# Reading an antibody interface on a DUF4031 domain-containing protein

The target is a DUF4031 domain-containing protein from Bacteria.

Target sequence: MAVYVDPIREHPPFHDGNTLWCHMIADTEEELHAMAERIGMRREWYQGDHYDLRPAGRELALAYGAQEMSMRAMARPIG

Starting antibody, heavy then light variable domain, each numbered straight along its chain: VH: QVQLVQSGAEVKKPGSSVKVSCKASGGNFEASQLSWVRQAPGQGLEWMGGIAVHADHGNYAQKFQGRVTITADESTSTAYMELSSLRSEDTAVYYCARDSIRTSGYREFDIWGQGTMVTVSS VL: DIQMTQSPSTLSASVGDRVTITCRASQSISSGLAWYQQKPGKAPKLLIYKASTLESGVPSRFSGSGSGTEFTLTISSLQPDDFATYYCQQGYSIFSTFGGGTKVEIK

Structures and outcomes here are all computed, not measured, so the effects described are what a prediction model expects and may not reflect real binding.

## CDR-H3 and CDR-H1

Should I expect heavy R107Y, a replacement in CDR-H3, to boost binding?

Result: No, expect a decline, and a large one. The variant is predicted to bind far worse than the starting design, which stays the running best. Heavy R107 sits close to target R38, and two positive charges should repel. Tyrosine removes that clash of charge, yet the model can no longer place the antibody with confidence. The contacts don't explain why the arginine is preferred.

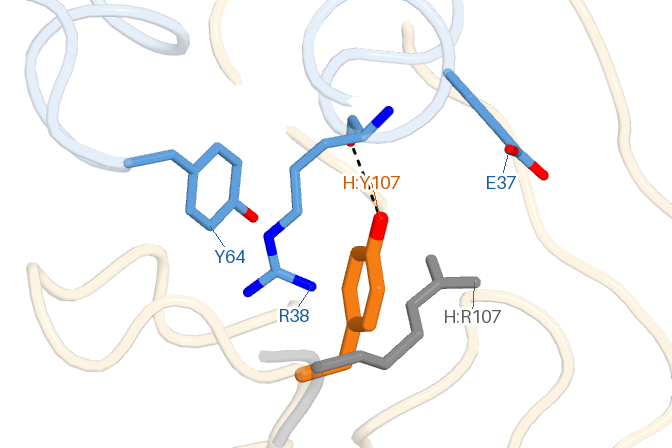
Heavy R107Y near target E37, R38 and Y64, with the old side chain in gray, the new one in orange and the target in blue. Throughout, dashed lines are the polar contacts of just the one model drawn; the discussion ignores those that don't recur across predictions.

If we make heavy A31Y in CDR-H1, do we lose affinity?

Result: Yes, predicted affinity falls, and the starting design is still the running best. Heavy A31 is a small side chain resting against target A56 and E59. With tyrosine there, the model finds no dependable placement, so no new contacts can be read. One likely reason is size: a bulky aromatic ring may not fit where a methyl group sat.

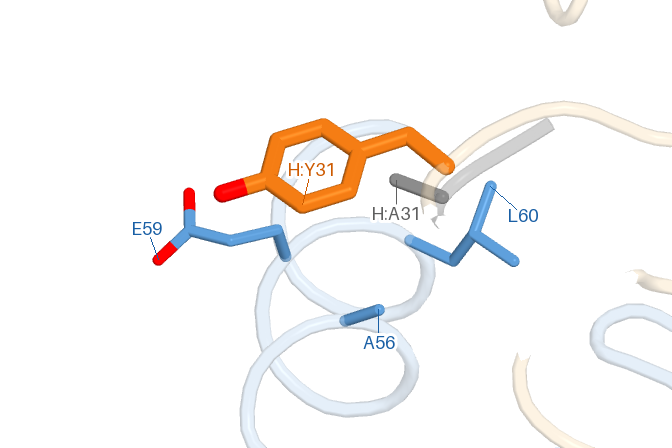
Heavy A31Y beside target A56, E59 and L60.

Would the binder bind better or worse after heavy T103P in CDR-H3?

Result: Better, by prediction, so T103P is carried forward in the new running best. On paper it looks like a loss. Heavy T103 shares a backbone-to-backbone hydrogen bond with target A63, and P103 gives that up, keeping only light contact with target A63, Y64 and G65. The listed contacts don't account for the gain.

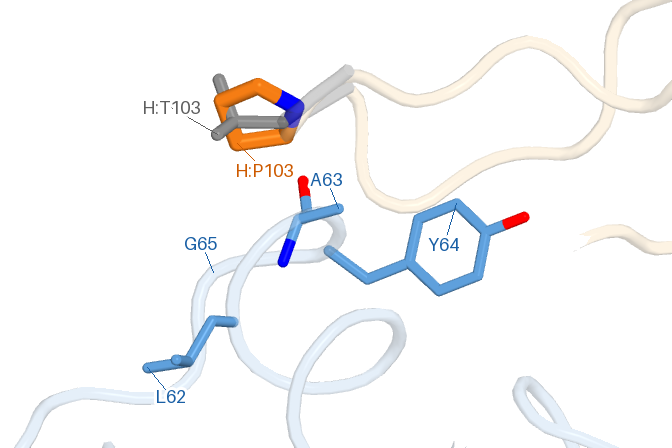
Heavy T103P near target L62, A63, Y64 and G65.

## CDR-H2 alongside CDR-H1 and CDR-H3

If it isn't too much trouble, could you let me know whether heavy A52P/D99T/Y106I is likely to hurt the interaction with the target?

Result: Yes, it likely hurts it badly, and the running best is unchanged. Before the change, heavy A52 in CDR-H2 packs against target G40. In CDR-H3, heavy D99 forms a salt bridge with target R38, and the backbone of heavy Y106 hydrogen-bonds to R38 as well. Afterwards the model has no trustworthy placement. Threonine carries no charge, so it cannot replace the salt bridge, which may contribute. With three replacements made at once, though, none can be singled out.

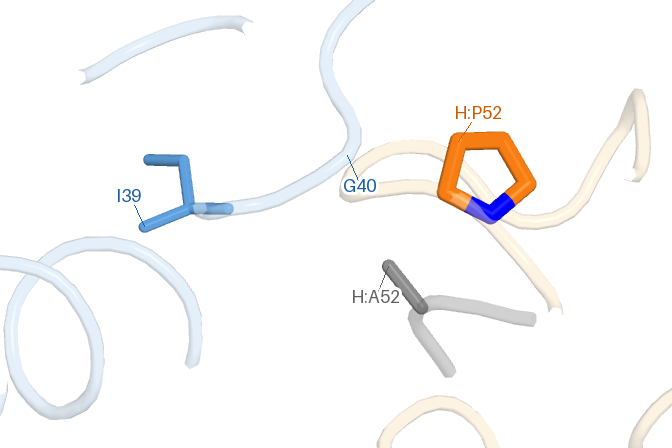
Heavy A52P near target I39 and G40, with the variant laid onto the earlier design's pose.

What verdict would you give heavy Q33Y, in CDR-H1, for binding the target?

Result: Unfavourable; predicted binding goes down, and the running best stands. Heavy Q33 is a busy residue. Its side chain hydrogen-bonds to the backbone of target R38 and to target Y64, and it packs on target I39 and L60. Y33 keeps only a faint contact with Y64. Elsewhere, heavy A55 gains packing on target G40, heavy D99 a hydrogen bond to Y64, and heavy R107 one to the backbone of R38. These don't appear to compensate, perhaps because tyrosine's bulkier ring cannot do the work of glutamine's compact, polar amide.

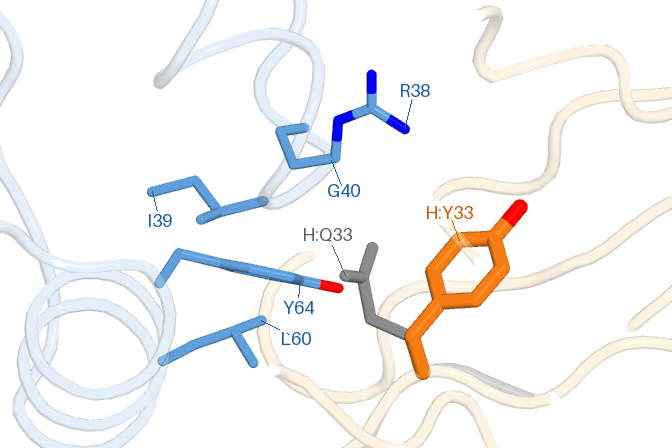
Heavy Q33Y with target R38, I39, G40, L60 and Y64.

Should I expect heavy S100A in CDR-H3 to boost binding?

Result: Yes, a boost is likely, and S100A joins T103P in the running best. The backbone of heavy S100 hydrogen-bonds to target Y64, whereas A100 has no lasting contact with the target. Nearby, heavy Q33 now packs on Y64 instead of target I39. The lost bond came from the backbone, which alanine also has, so the change of side chain doesn't explain its loss, nor do the contacts explain the gain.

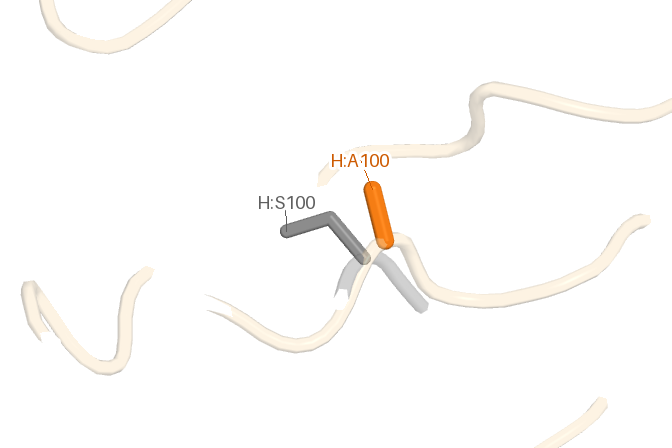
Heavy S100A, with no target residue close enough to be drawn.

## The heavy loops and CDR-L3

If we make heavy H54L/I101W together with light G91Y, do we lose affinity?

Result: Yes, predicted affinity falls steeply, and the running best holds. Heavy H54, in CDR-H2, hydrogen-bonds through its side chain to the backbone of target I39 and packs on target A56 and G57. Heavy I101, in CDR-H3, lies against target L60, A63 and Y64. Light G91, in CDR-L3, offers a backbone hydrogen bond to target R38. The new placement is too uncertain to read. Leucine's side chain cannot hydrogen-bond, so losing H54's bond may be part of the cause, but the three replacements cannot be told apart.

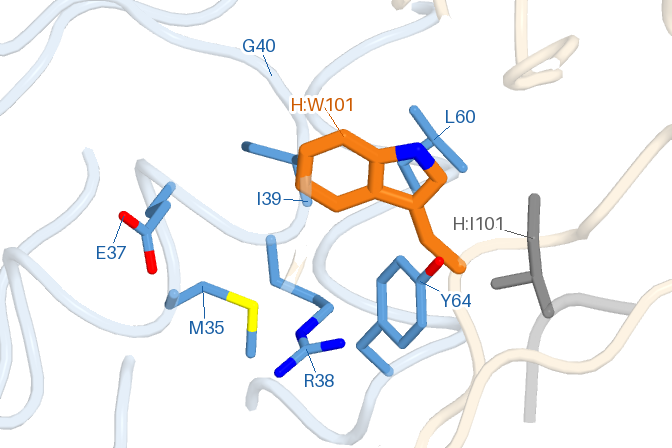
Heavy I101W near target M35, E37, R38, I39, G40, L60 and Y64, with the variant laid onto the earlier design's pose.

Would the binder bind better or worse after heavy R102L in CDR-H3?

Result: Worse, apparently, so the model's running best keeps R102. Neither side chain does much directly: arginine and leucine alike only graze target A63 and Y64. The differences lie elsewhere. Heavy Q33 loses its packing on Y64, and the backbone of light Y92 loses its hydrogen bond to target R38. Those indirect losses may matter more than anything residue 102 itself touches.

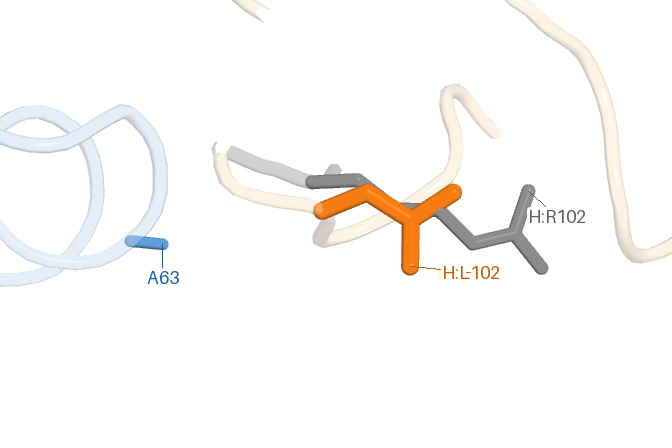
Heavy R102L near target A63.

If it isn't too much trouble, could you let me know whether heavy Y106G, in CDR-H3, is likely to hurt the interaction with the target?

Result: No, it should actually help, and Y106G is carried forward. By this stage, heavy Y106 has only slight contact with target R38. G106 is just as light, touching R38 and Y64. Meanwhile heavy S104 gains a backbone-to-backbone hydrogen bond with target Y64, though heavy Q33 loses packing on Y64 and the backbone of heavy G105 loses its bond to R38. Perhaps removing a large, underused ring gives the loop room to settle against Y64.

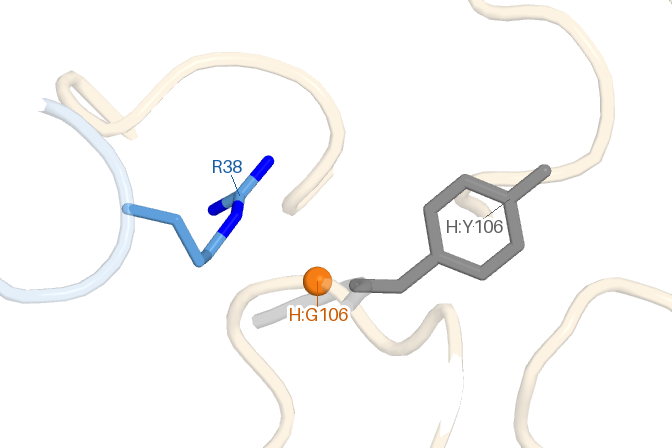
Heavy Y106G near target R38.

## CDR-H1 with CDR-H2

What verdict would you give heavy N28Q/H54V/R102E for binding the target?

Result: Unfavourable; predicted binding goes down by a wide margin, and the running best stays put. Heavy N28, in CDR-H1, hydrogen-bonds to target E59 and packs on it. Heavy H54 bonds through its side chain to the backbone of target I39 and through its own backbone to target R54, while packing on target A56 and G57. Heavy R102 has only weak contact with target A63 and Y64. The model cannot settle the new arrangement. Valine's side chain, being nonpolar, cannot replace histidine's hydrogen bond, a possible factor, but the replacements were not tested separately.

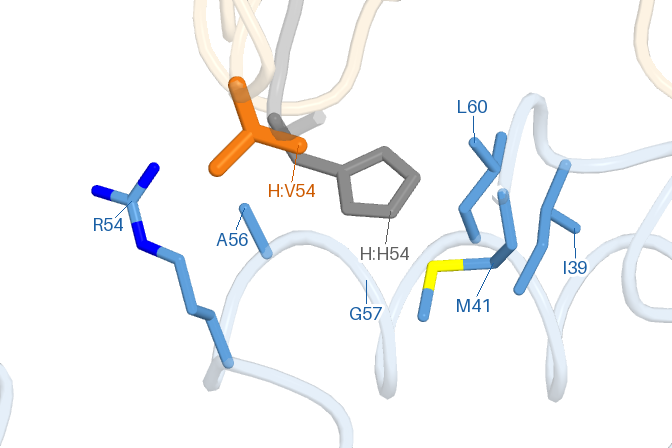
Heavy H54V near target I39, M41, R54, A56, G57 and L60, with the variant laid onto the earlier design's pose.

Should I expect heavy E30L/A31L/G58A to boost binding?

Result: Yes, a boost is likely, and all three replacements enter the running best. In CDR-H1, E30 hardly meets target A56, while L30 packs on it. L31 keeps the contacts A31 had, with target A56 and E59. Residue 58, in CDR-H2, has no steady contact either way. There are costs: heavy N28 loses its hydrogen bond to E59, heavy Q33 its packing on target L60, and heavy E74 its salt bridge with target R54. A nonpolar leucine plausibly suits A56 better than a charged glutamate, but the gain belongs to the set, not to any one member.

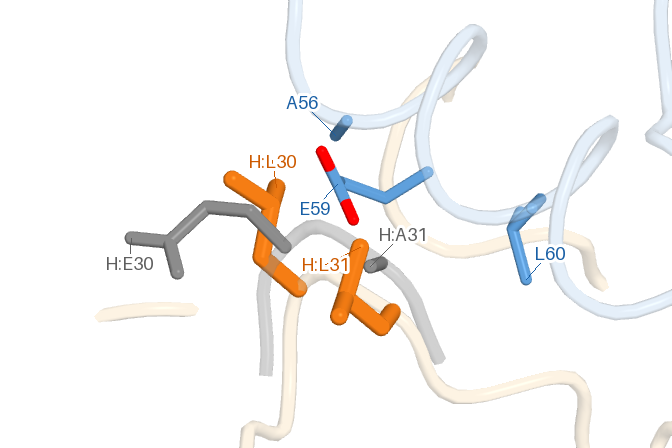
Heavy A31L and E30L beside target A56, E59 and L60.

## CDR-H3 and CDR-H2

If we make heavy G106L, do we lose affinity?

Result: Yes, predicted affinity falls, so G106 remains in the running best. L106 still has only a light touch on target R38. Around it, heavy D99 regains a salt bridge with R38 and the backbone of heavy G105 a hydrogen bond to it, while heavy R107 brings its like charge close again. In exchange, heavy S104 loses its backbone pairing with target Y64, and light G91 and Y92 lose their backbone bonds to R38. Leucine's extra bulk may be what disturbs this arrangement.

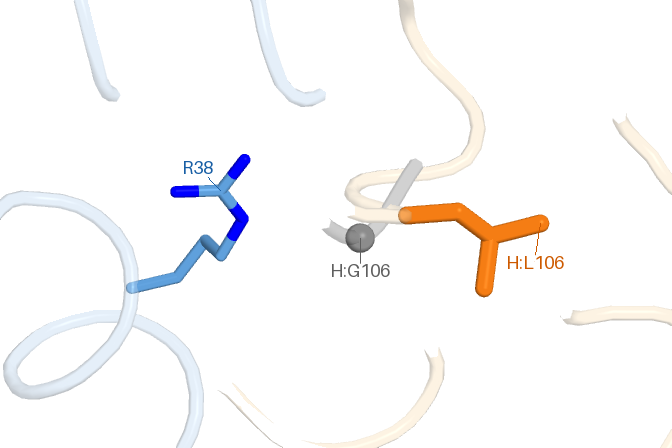
Heavy G106L near target R38.

Would the binder bind better or worse after heavy P103D?

Result: Worse, by prediction, and P103 stays. This is instructive because D103 makes more contacts of its own: a backbone-to-backbone hydrogen bond with target A63 and packing on target Y64. Heavy Q33 also packs on I39, heavy A52 on G40, and heavy D99 bridges to R38. But heavy I101 loses its packing on A63 and Y64, and heavy S104 its backbone bond to Y64. Losing the nonpolar contact of I101 may outweigh the polar gains.

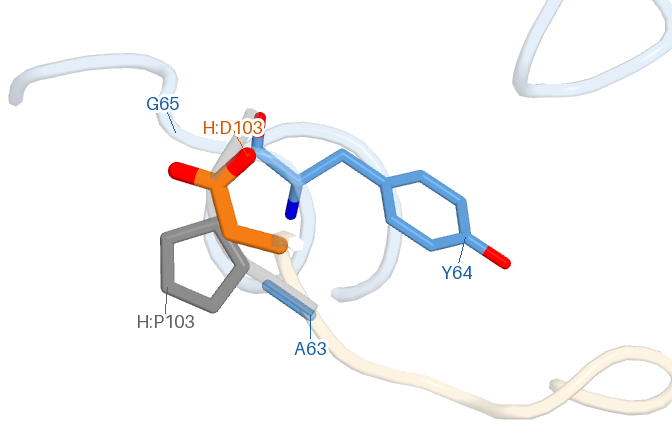
Heavy P103D near target A63, Y64 and G65.

If it isn't too much trouble, could you let me know whether heavy H57F, in CDR-H2, is likely to hurt the interaction with the target?

Result: Yes, it likely hurts it, and the running best keeps H57. The histidine side chain hydrogen-bonds to the backbone of target G40 and packs on target R42. F57 keeps the packing but loses the bond. Both side chains are aromatic, but phenylalanine has no polar group, which probably explains the decline.

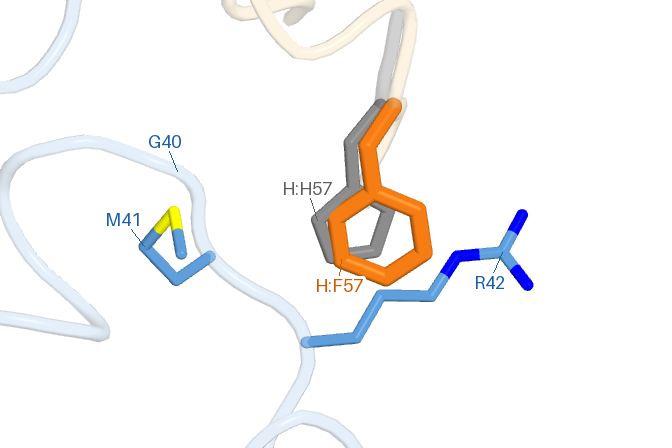
Heavy H57F near target G40, M41 and R42.

What verdict would you give heavy R102I for binding the target?

Result: Unfavourable; predicted binding goes down, and R102 stays. I102 grazes target Y64 only, no longer A63. Heavy Q33 gains packing on I39, heavy A52 on G40, and heavy D99 a salt bridge with R38, yet light G91 and Y92 both lose their backbone bonds to R38. As with leucine here, the harm seems to be indirect.

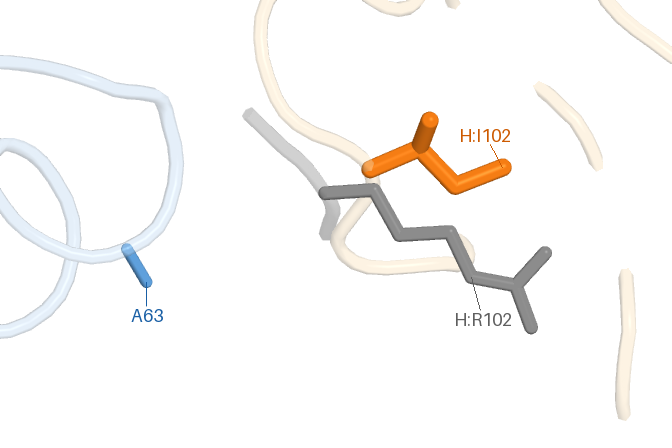
Heavy R102I near target A63.

## The assembled interface

The last running best is the overall best: the starting antibody with heavy E30L, A31L, G58A, S100A, T103P and Y106G. It is predicted to bind far better than the start, and the model is confident of its interface.

Final antibody, heavy then light variable domain: VH: QVQLVQSGAEVKKPGSSVKVSCKASGGNFLLSQLSWVRQAPGQGLEWMGGIAVHADHANYAQKFQGRVTITADESTSTAYMELSSLRSEDTAVYYCARDAIRPSGGREFDIWGQGTMVTVSS VL: DIQMTQSPSTLSASVGDRVTITCRASQSISSGLAWYQQKPGKAPKLLIYKASTLESGVPSRFSGSGSGTEFTLTISSLQPDDFATYYCQQGYSIFSTFGGGTKVEIK

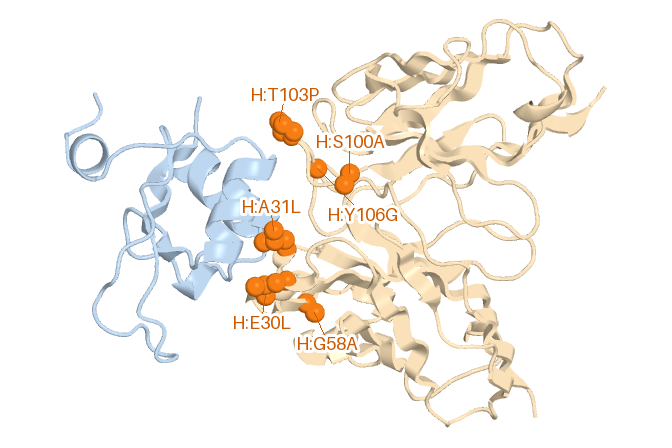
The whole final complex, with the target in pale blue, the binder in pale orange and the side chains that differ from the start as orange spheres.

## What this target wants from a binder

The predictions favor compact polar side chains where the target exposes its backbone. Heavy Q33 serves R38 and Y64, and heavy H57 serves G40; replacing either alone is predicted to weaken binding. Heavy H54 does similar work at I39, though it was only changed alongside other residues.

Around A56, they favor nonpolar side chains of moderate size at heavy 30 and 31, a lesson resting on a combined variant. Tyrosine at 31 is best avoided. Heavy I101 supplies nonpolar packing on L60, A63 and Y64, and is worth keeping, though its own replacement was never isolated.

In CDR-H3, proline is favored over threonine and aspartate at 103, glycine over tyrosine and leucine at 106, and alanine over serine at 100. Arginine is favored at 102 and 107, for reasons the contacts don't show.

At R38, the final design relies on the backbones of light G91 and Y92 as well as on Q33. Several weaker variants regain the D99 salt bridge while losing one or more of the contacts made by G91, Y92, S104 or I101. A new contact is therefore worth judging by what it displaces.